# A minibinder for an XRE family transcriptional regulator

The starting design is an 87-residue helical minibinder against an XRE family transcriptional regulator. All structures and changes in binding described here are computed, not measured.

Starting design: SREDELIEALGRLSRRDLREFAEVLGFEGIVDQVYRILRNPRLRRIFVENLLRAFRENIDEVERAARRSNPTVRAIVRLMREIVRAQ

Target: MTPARFTECLLRIRWTPINLASALQCDLSWVEAMEVGNAEVPVGLAAWLETLAQCHEAAGIPTTYRERGHSEERPDGKDHSLSGTALRHRRR

The binder's fourth helix lies against a target helix, with Phe47 on target Ala47 and Trp48, and Asn50 hydrogen-bonded to target Thr51 and Gln54. Binder Leu25 makes backbone hydrogen bonds with target Val43 and Gly44. This is the first working design.

## Trial 1: Phe27Asp+Ile37Asn

Problem: What happens when two hydrophobic binder residues turn polar?

Solution: The pair is predicted to impair binding severely. Phe27 rested on target Gly44, and Ile37 grazed target Trp48 and Thr51; now the binder cannot be placed reliably. Aspartate is probably a poor cover for the flat surface at a glycine.

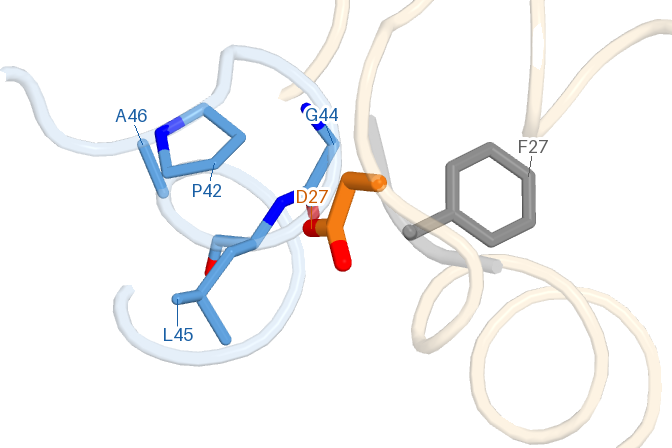
Phe27Asp, laid onto the earlier pose near target Gly44, with the old side chain gray, the new orange and the target blue. Here and below, any dashes link polar atoms that lie close in one sampled model; the text goes by what most predictions agree on, which may be fewer bonds.

## Trial 2: Asn58Arg+Asn70Arg

Problem: How do two loop arginines fare?

Solution: They are predicted to improve binding, and both enter the working design. Arg58 keeps asparagine's contact with target Val43, adding a salt bridge to target Glu40 and a hydrogen bond to the target's Val41 backbone. Its length and positive charge plausibly suit this loop. Binder position 70 makes no lasting contact either way, though neither substitution is tested alone.

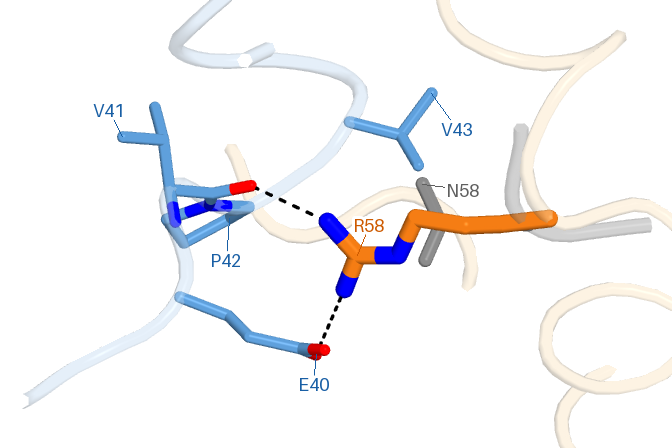
Asn58Arg beside target Glu40, Val41 and Val43.

## Trial 3: Leu25Phe+Ile37Trp+Asn50Tyr

Problem: What do three new aromatic side chains do?

Solution: They are predicted to diminish binding sharply, and no dependable complex emerges. Leu25 lay against target Val43, Ile37 sat at the interface's edge, and Asn50 bonded to target Thr51 and Gln54. The rings may crowd this fit.

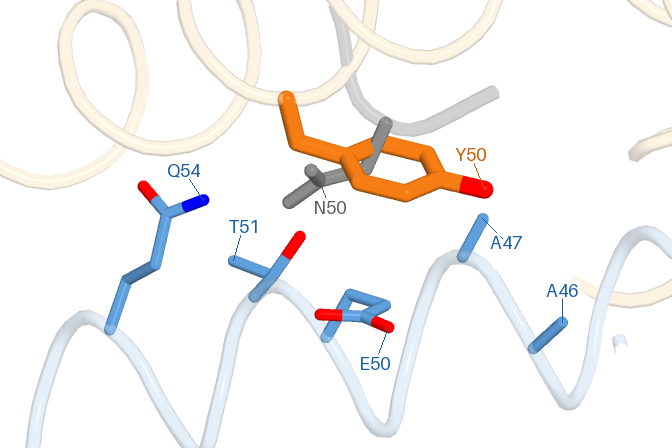
Asn50Tyr near target Thr51 and Gln54.

## Trial 4: Ile30Trp+Gln33Val

Problem: What follows from enlarging a loop residue and shortening one nearby?

Solution: This is predicted to impair binding greatly. Ile30 touched target Leu45 and Trp48, while Gln33 brushed the latter. The variant's placement is uncertain; tryptophan may be too bulky here.

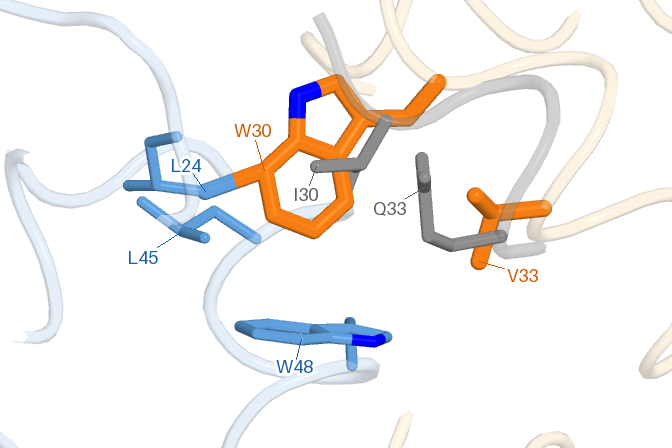
Ile30Trp+Gln33Val by target Leu45 and Trp48.

## Trial 5: Leu25Met+Ile30Val+Ile59Pro

Problem: How do two hydrophobic swaps combine with a proline in the fifth helix?

Solution: Predicted binding is essentially unchanged, so the working design stays. Met25 still touches target Val43 but loses the backbone bond to it, Val30 gives up target Leu45, and Pro59 makes no lasting contact. A new backbone bond from binder Gly26 to target Leu45 may compensate, while binder Val62 replaces Arg58 against target Val43.

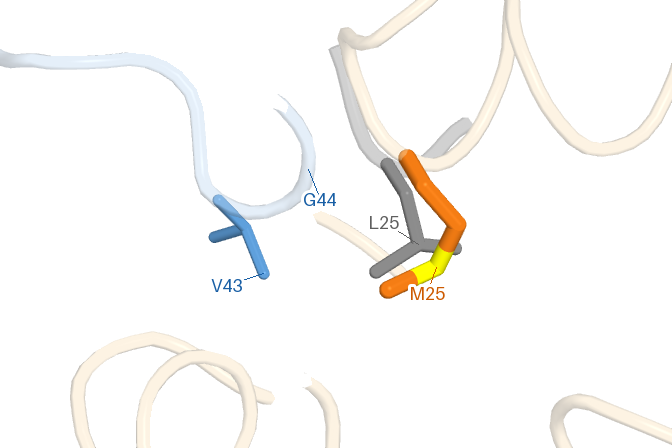
Leu25Met beside target Val43 and Gly44.

## Trial 6: Gln33Ser+Phe47His+Phe55Gly

Problem: What comes of replacing two phenylalanines and shortening a glutamine?

Solution: The trio is predicted to boost binding and is carried forward. Ser33 hydrogen-bonds to target Trp48, which glutamine only skimmed. His47 keeps the contacts with target Ala47 and Trp48 and adds a hydrogen bond to target Thr51, where binder Ile37 takes over from Ile46. Gly55, like its predecessor, hardly reaches target Val43. The new hydrogen bonds may help, but the gain belongs to the set.

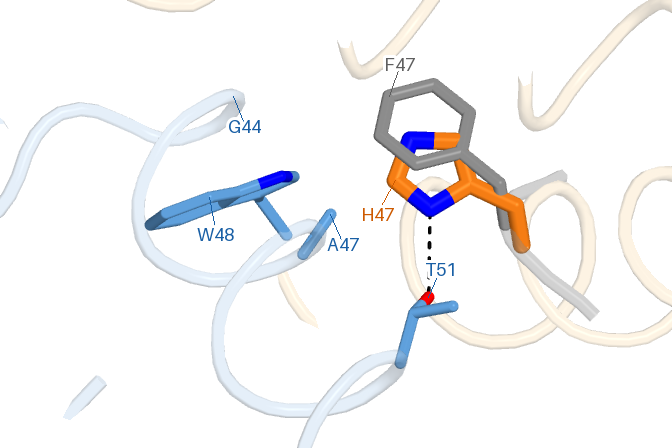
Phe47His among target Ala47, Trp48 and Thr51.

## Trial 7: Phe27Asn+Ile30Val

Problem: What if two side chains in one binder loop shrink?

Solution: The change is predicted to diminish binding greatly. This loop covered target Gly44, Leu45 and Trp48, and the binder now finds no clear position. Val30 was tolerated in trial 5, so suspicion falls on losing the Phe27 ring.

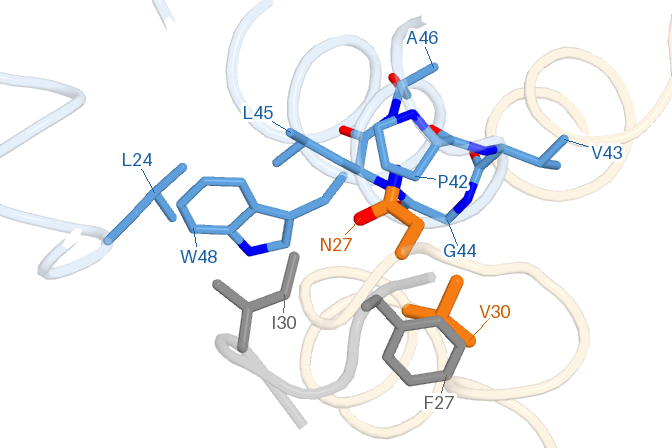
Phe27Asn+Ile30Val, laid onto the earlier pose near target Gly44, Leu45 and Trp48.

## Trial 8: His47Ile+Asn50Ser

Problem: How do isoleucine and serine perform on the fourth helix?

Solution: Together they are predicted to impair binding heavily, leaving the complex ill-defined. Both old residues hydrogen-bonded to target Thr51, and Asn50 also to target Gln54. Isoleucine's side chain cannot make such bonds, and serine may fall short.

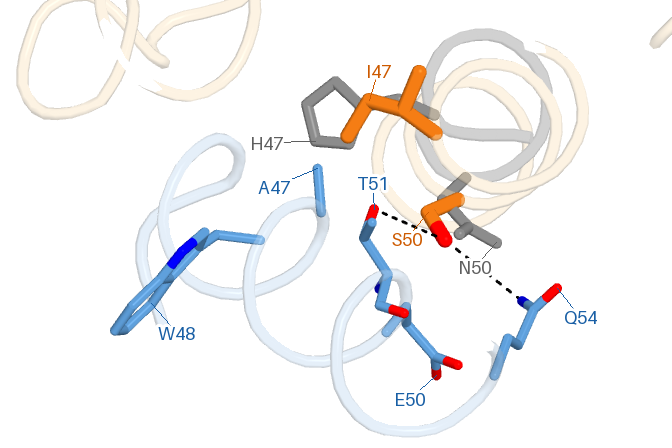
His47Ile+Asn50Ser facing target Trp48, Thr51 and Gln54.

## Trial 9: Ser33Thr+Leu51Phe+Arg58Leu

Problem: What is the effect of adding a methyl group and a ring while removing a charge?

Solution: This combination is predicted to diminish binding steeply, with no trustworthy arrangement of the partners. Ser33 bonded to target Trp48, and Leu51 sat on target Ala47. Leu58 cannot keep the salt bridge to target Glu40, which is one possible cause.

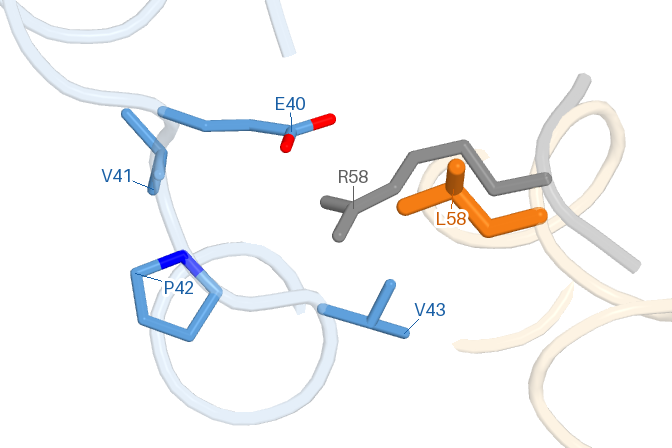
Arg58Leu near target Glu40 and Val43.

## Trial 10: Ile30Val+Ser33Thr+Ala54Leu

Problem: What happens when an alanine grows alongside two conservative substitutions?

Solution: The set is predicted to impair binding. Leu54 extends beyond target Ala47 to the target's Met1, Ala46 and Glu50, and binder Gly26 and Val34 also gain contacts. However, Val30 loses target Leu45, and Thr33 lacks serine's hydrogen bond to target Trp48. Extra contacts need not mean a better fit.

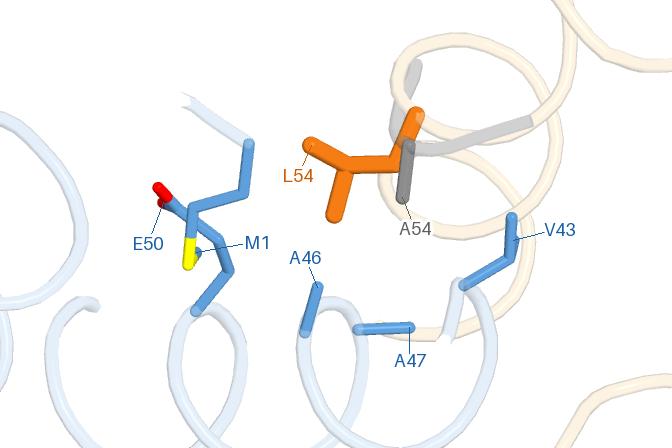
Ala54Leu among target Met1, Ala46, Ala47 and Glu50.

## Trial 11: Asn50Phe+Arg58Tyr

Problem: How does the design respond to rings at two polar positions?

Solution: They are predicted to diminish binding drastically, and the docking becomes uncertain. Phenylalanine cannot reproduce the hydrogen bonds to target Thr51 and Gln54, nor tyrosine the salt bridge to target Glu40. Either loss could matter.

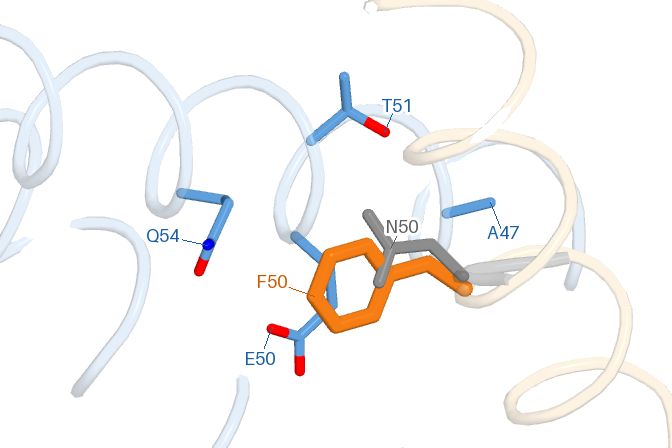
Asn50Phe facing target Thr51 and Gln54.

## Trial 12: Val34Trp+His47Ala

Problem: What if the third helix gains a ring and the fourth loses one?

Solution: Binding is predicted to stay about level, and neither substitution is kept. Binder Ala47 gives up most of histidine's contacts, and binder Ile37, Ala54 and Arg58 lose some packing. Yet where Val34 merely grazed target Trp48, Trp34 covers target Gly44, Ala47 and Trp48 and hydrogen-bonds to that glycine's backbone. One ring seems to stand in for the other.

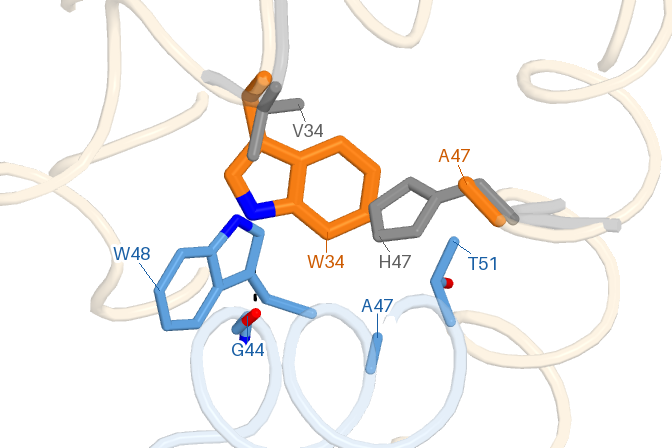
Val34Trp+His47Ala around target Gly44, Ala47 and Trp48.

## Trial 13: Phe27Trp+Val34Glu+Gly55Leu

Problem: How do a larger ring, an acid and a leucine fare together?

Solution: They are predicted to impair binding severely, and no reliable complex results. Phe27 lay on target Gly44, while Val34 and Gly55 lightly touched target Trp48 and Val43, respectively. Crowding, or a charge beside the target's tryptophan, could be responsible.

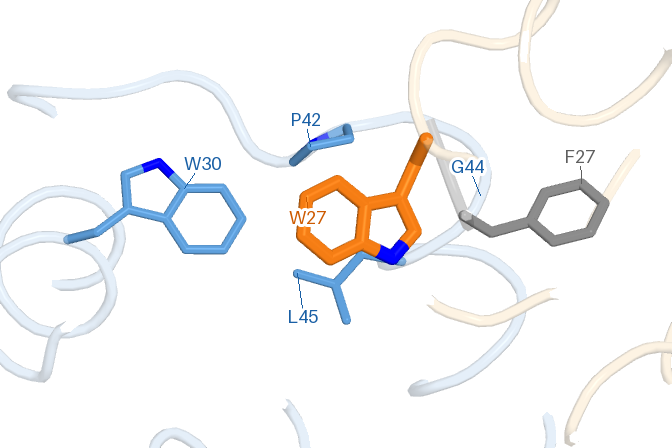
Phe27Trp near target Trp30, Gly44 and Leu45.

## Trial 14: His47Ile+Leu51Phe+Arg58Trp

Problem: What does a more hydrophobic binding face achieve?

Solution: It is predicted to diminish binding sharply, with the binder's position left in doubt. The new side chains cannot retain the hydrogen bond from His47 to target Thr51 or the salt bridge to target Glu40, and Phe51 may crowd target Ala47.

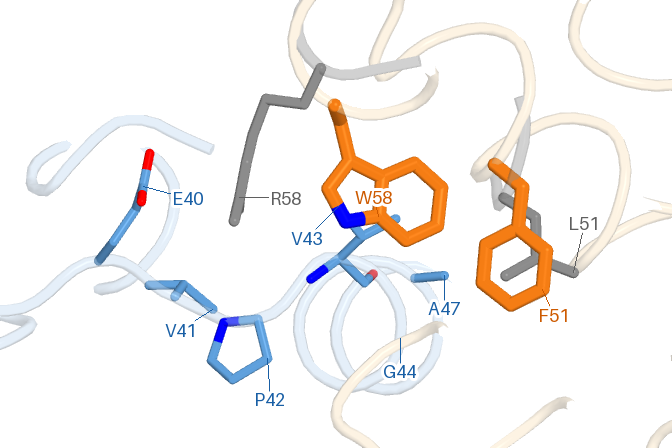
Leu51Phe+Arg58Trp, laid onto the earlier pose near target Glu40, Val43 and Ala47.

## Trial 15: Gly29Gln+Ile30Val+His47Phe

Problem: What happens when phenylalanine returns along with two loop substitutions?

Solution: The three are predicted to improve binding and join the working design. Gln29 reaches target Leu24, where glycine had no stable contact. Val30 keeps target Trp48 but loses target Leu45. Phe47 covers target Ala47 and Trp48 without histidine's bond to target Thr51, which binder Ile46 touches again. That bond therefore seems dispensable, though no single substitution can claim the gain.

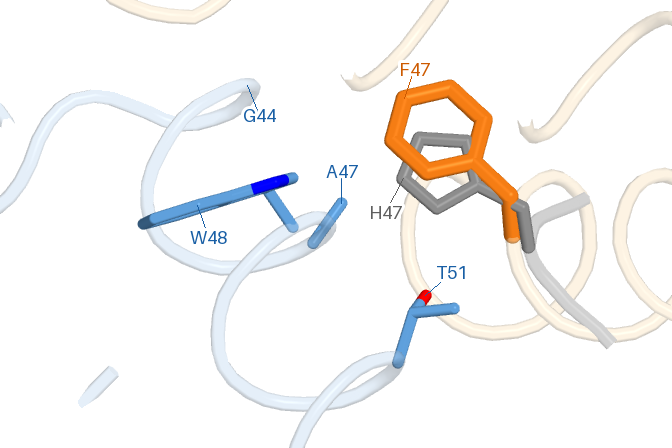
His47Phe beside target Ala47, Trp48 and Thr51.

## Trial 16: Leu25Glu+Phe47Leu

Problem: What follows from introducing an acid and trading a ring for leucine?

Solution: The pair is predicted to impair binding greatly. Glu25 preserves the backbone hydrogen bonds but no longer packs against target Val43. Leu47 touches target Ala47 and Thr51 but loses target Trp48, and binder Arg58 stops packing against target Glu40. Poorer hydrophobic coverage is a likely explanation.

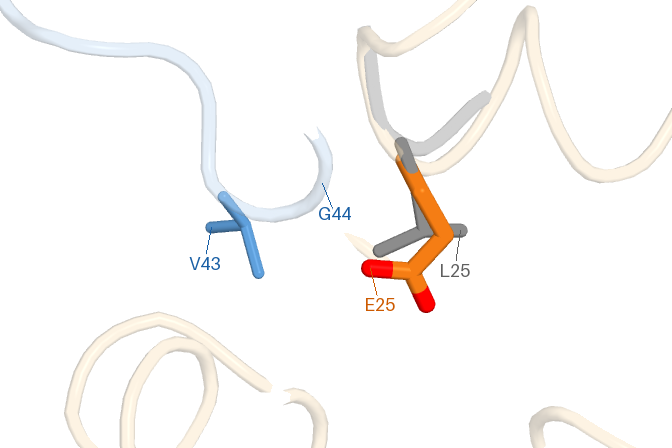
Leu25Glu by target Val43 and Gly44.

## Trial 17: Leu25Phe+Phe47Ala

Problem: What if a ring moves from the fourth helix to the second?

Solution: The move is predicted to diminish binding severely, leaving no convincing placement. Phe25 may fit target Val43 less well than leucine. Unlike in trial 12, binder Ala47 has no Trp34 to cover target Ala47 and Trp48 for it.

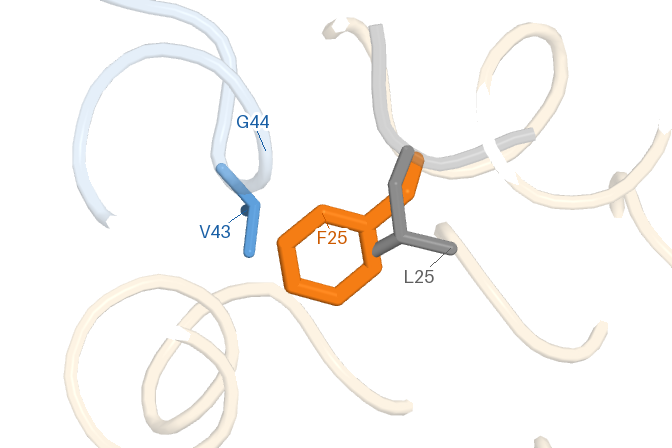
Leu25Phe, laid onto the earlier pose near target Val43 and Gly44.

## Gly29Gln+Ile30Val+Gln33Ser+Phe55Gly+Asn58Arg+Asn70Arg

The best design comes from trial 15. Together, its substitutions are predicted to boost binding greatly over the start, and its interface is modelled with confidence.

Final design: SREDELIEALGRLSRRDLREFAEVLGFEQVVDSVYRILRNPRLRRIFVENLLRAGRERIDEVERAARRSRPTVRAIVRLMREIVRAQ

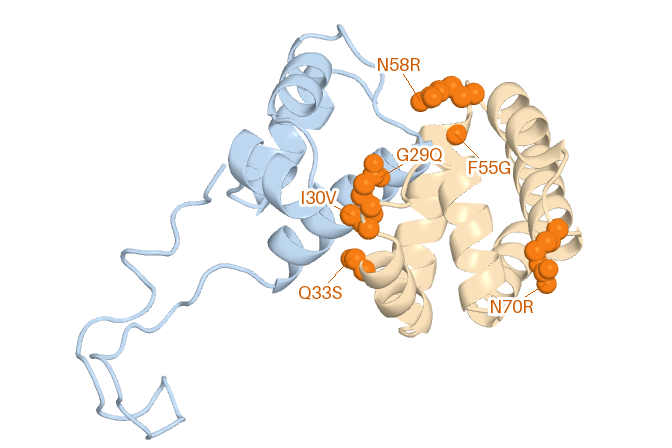
The final complex, with the target pale blue, the binder pale orange and side chains that differ from the start as orange spheres.

The predictions favor a binder that covers the target's helix from Val43 to Trp48 with well-sized hydrophobic side chains: Leu25 on target Val43, Phe27 on target Gly44, Leu51 on target Ala47, and valine or isoleucine at binder position 30 on target Trp48. They also favor a ring over target Ala47 and Trp48, supplied by binder Phe47 or His47, or apparently by Trp34.

Around this core they favor polar partners: Asn50 for target Thr51 and Gln54, Ser33 for target Trp48, and Arg58 for target Glu40, with Gln29 reaching target Leu24. Since substitutions always came in groups, the cautions are inferences: avoid polar residues at binder position 27, an acid at 25, large rings at 25, 30, 50 or 51, and replacements that sacrifice the bonds of Asn50 or Arg58.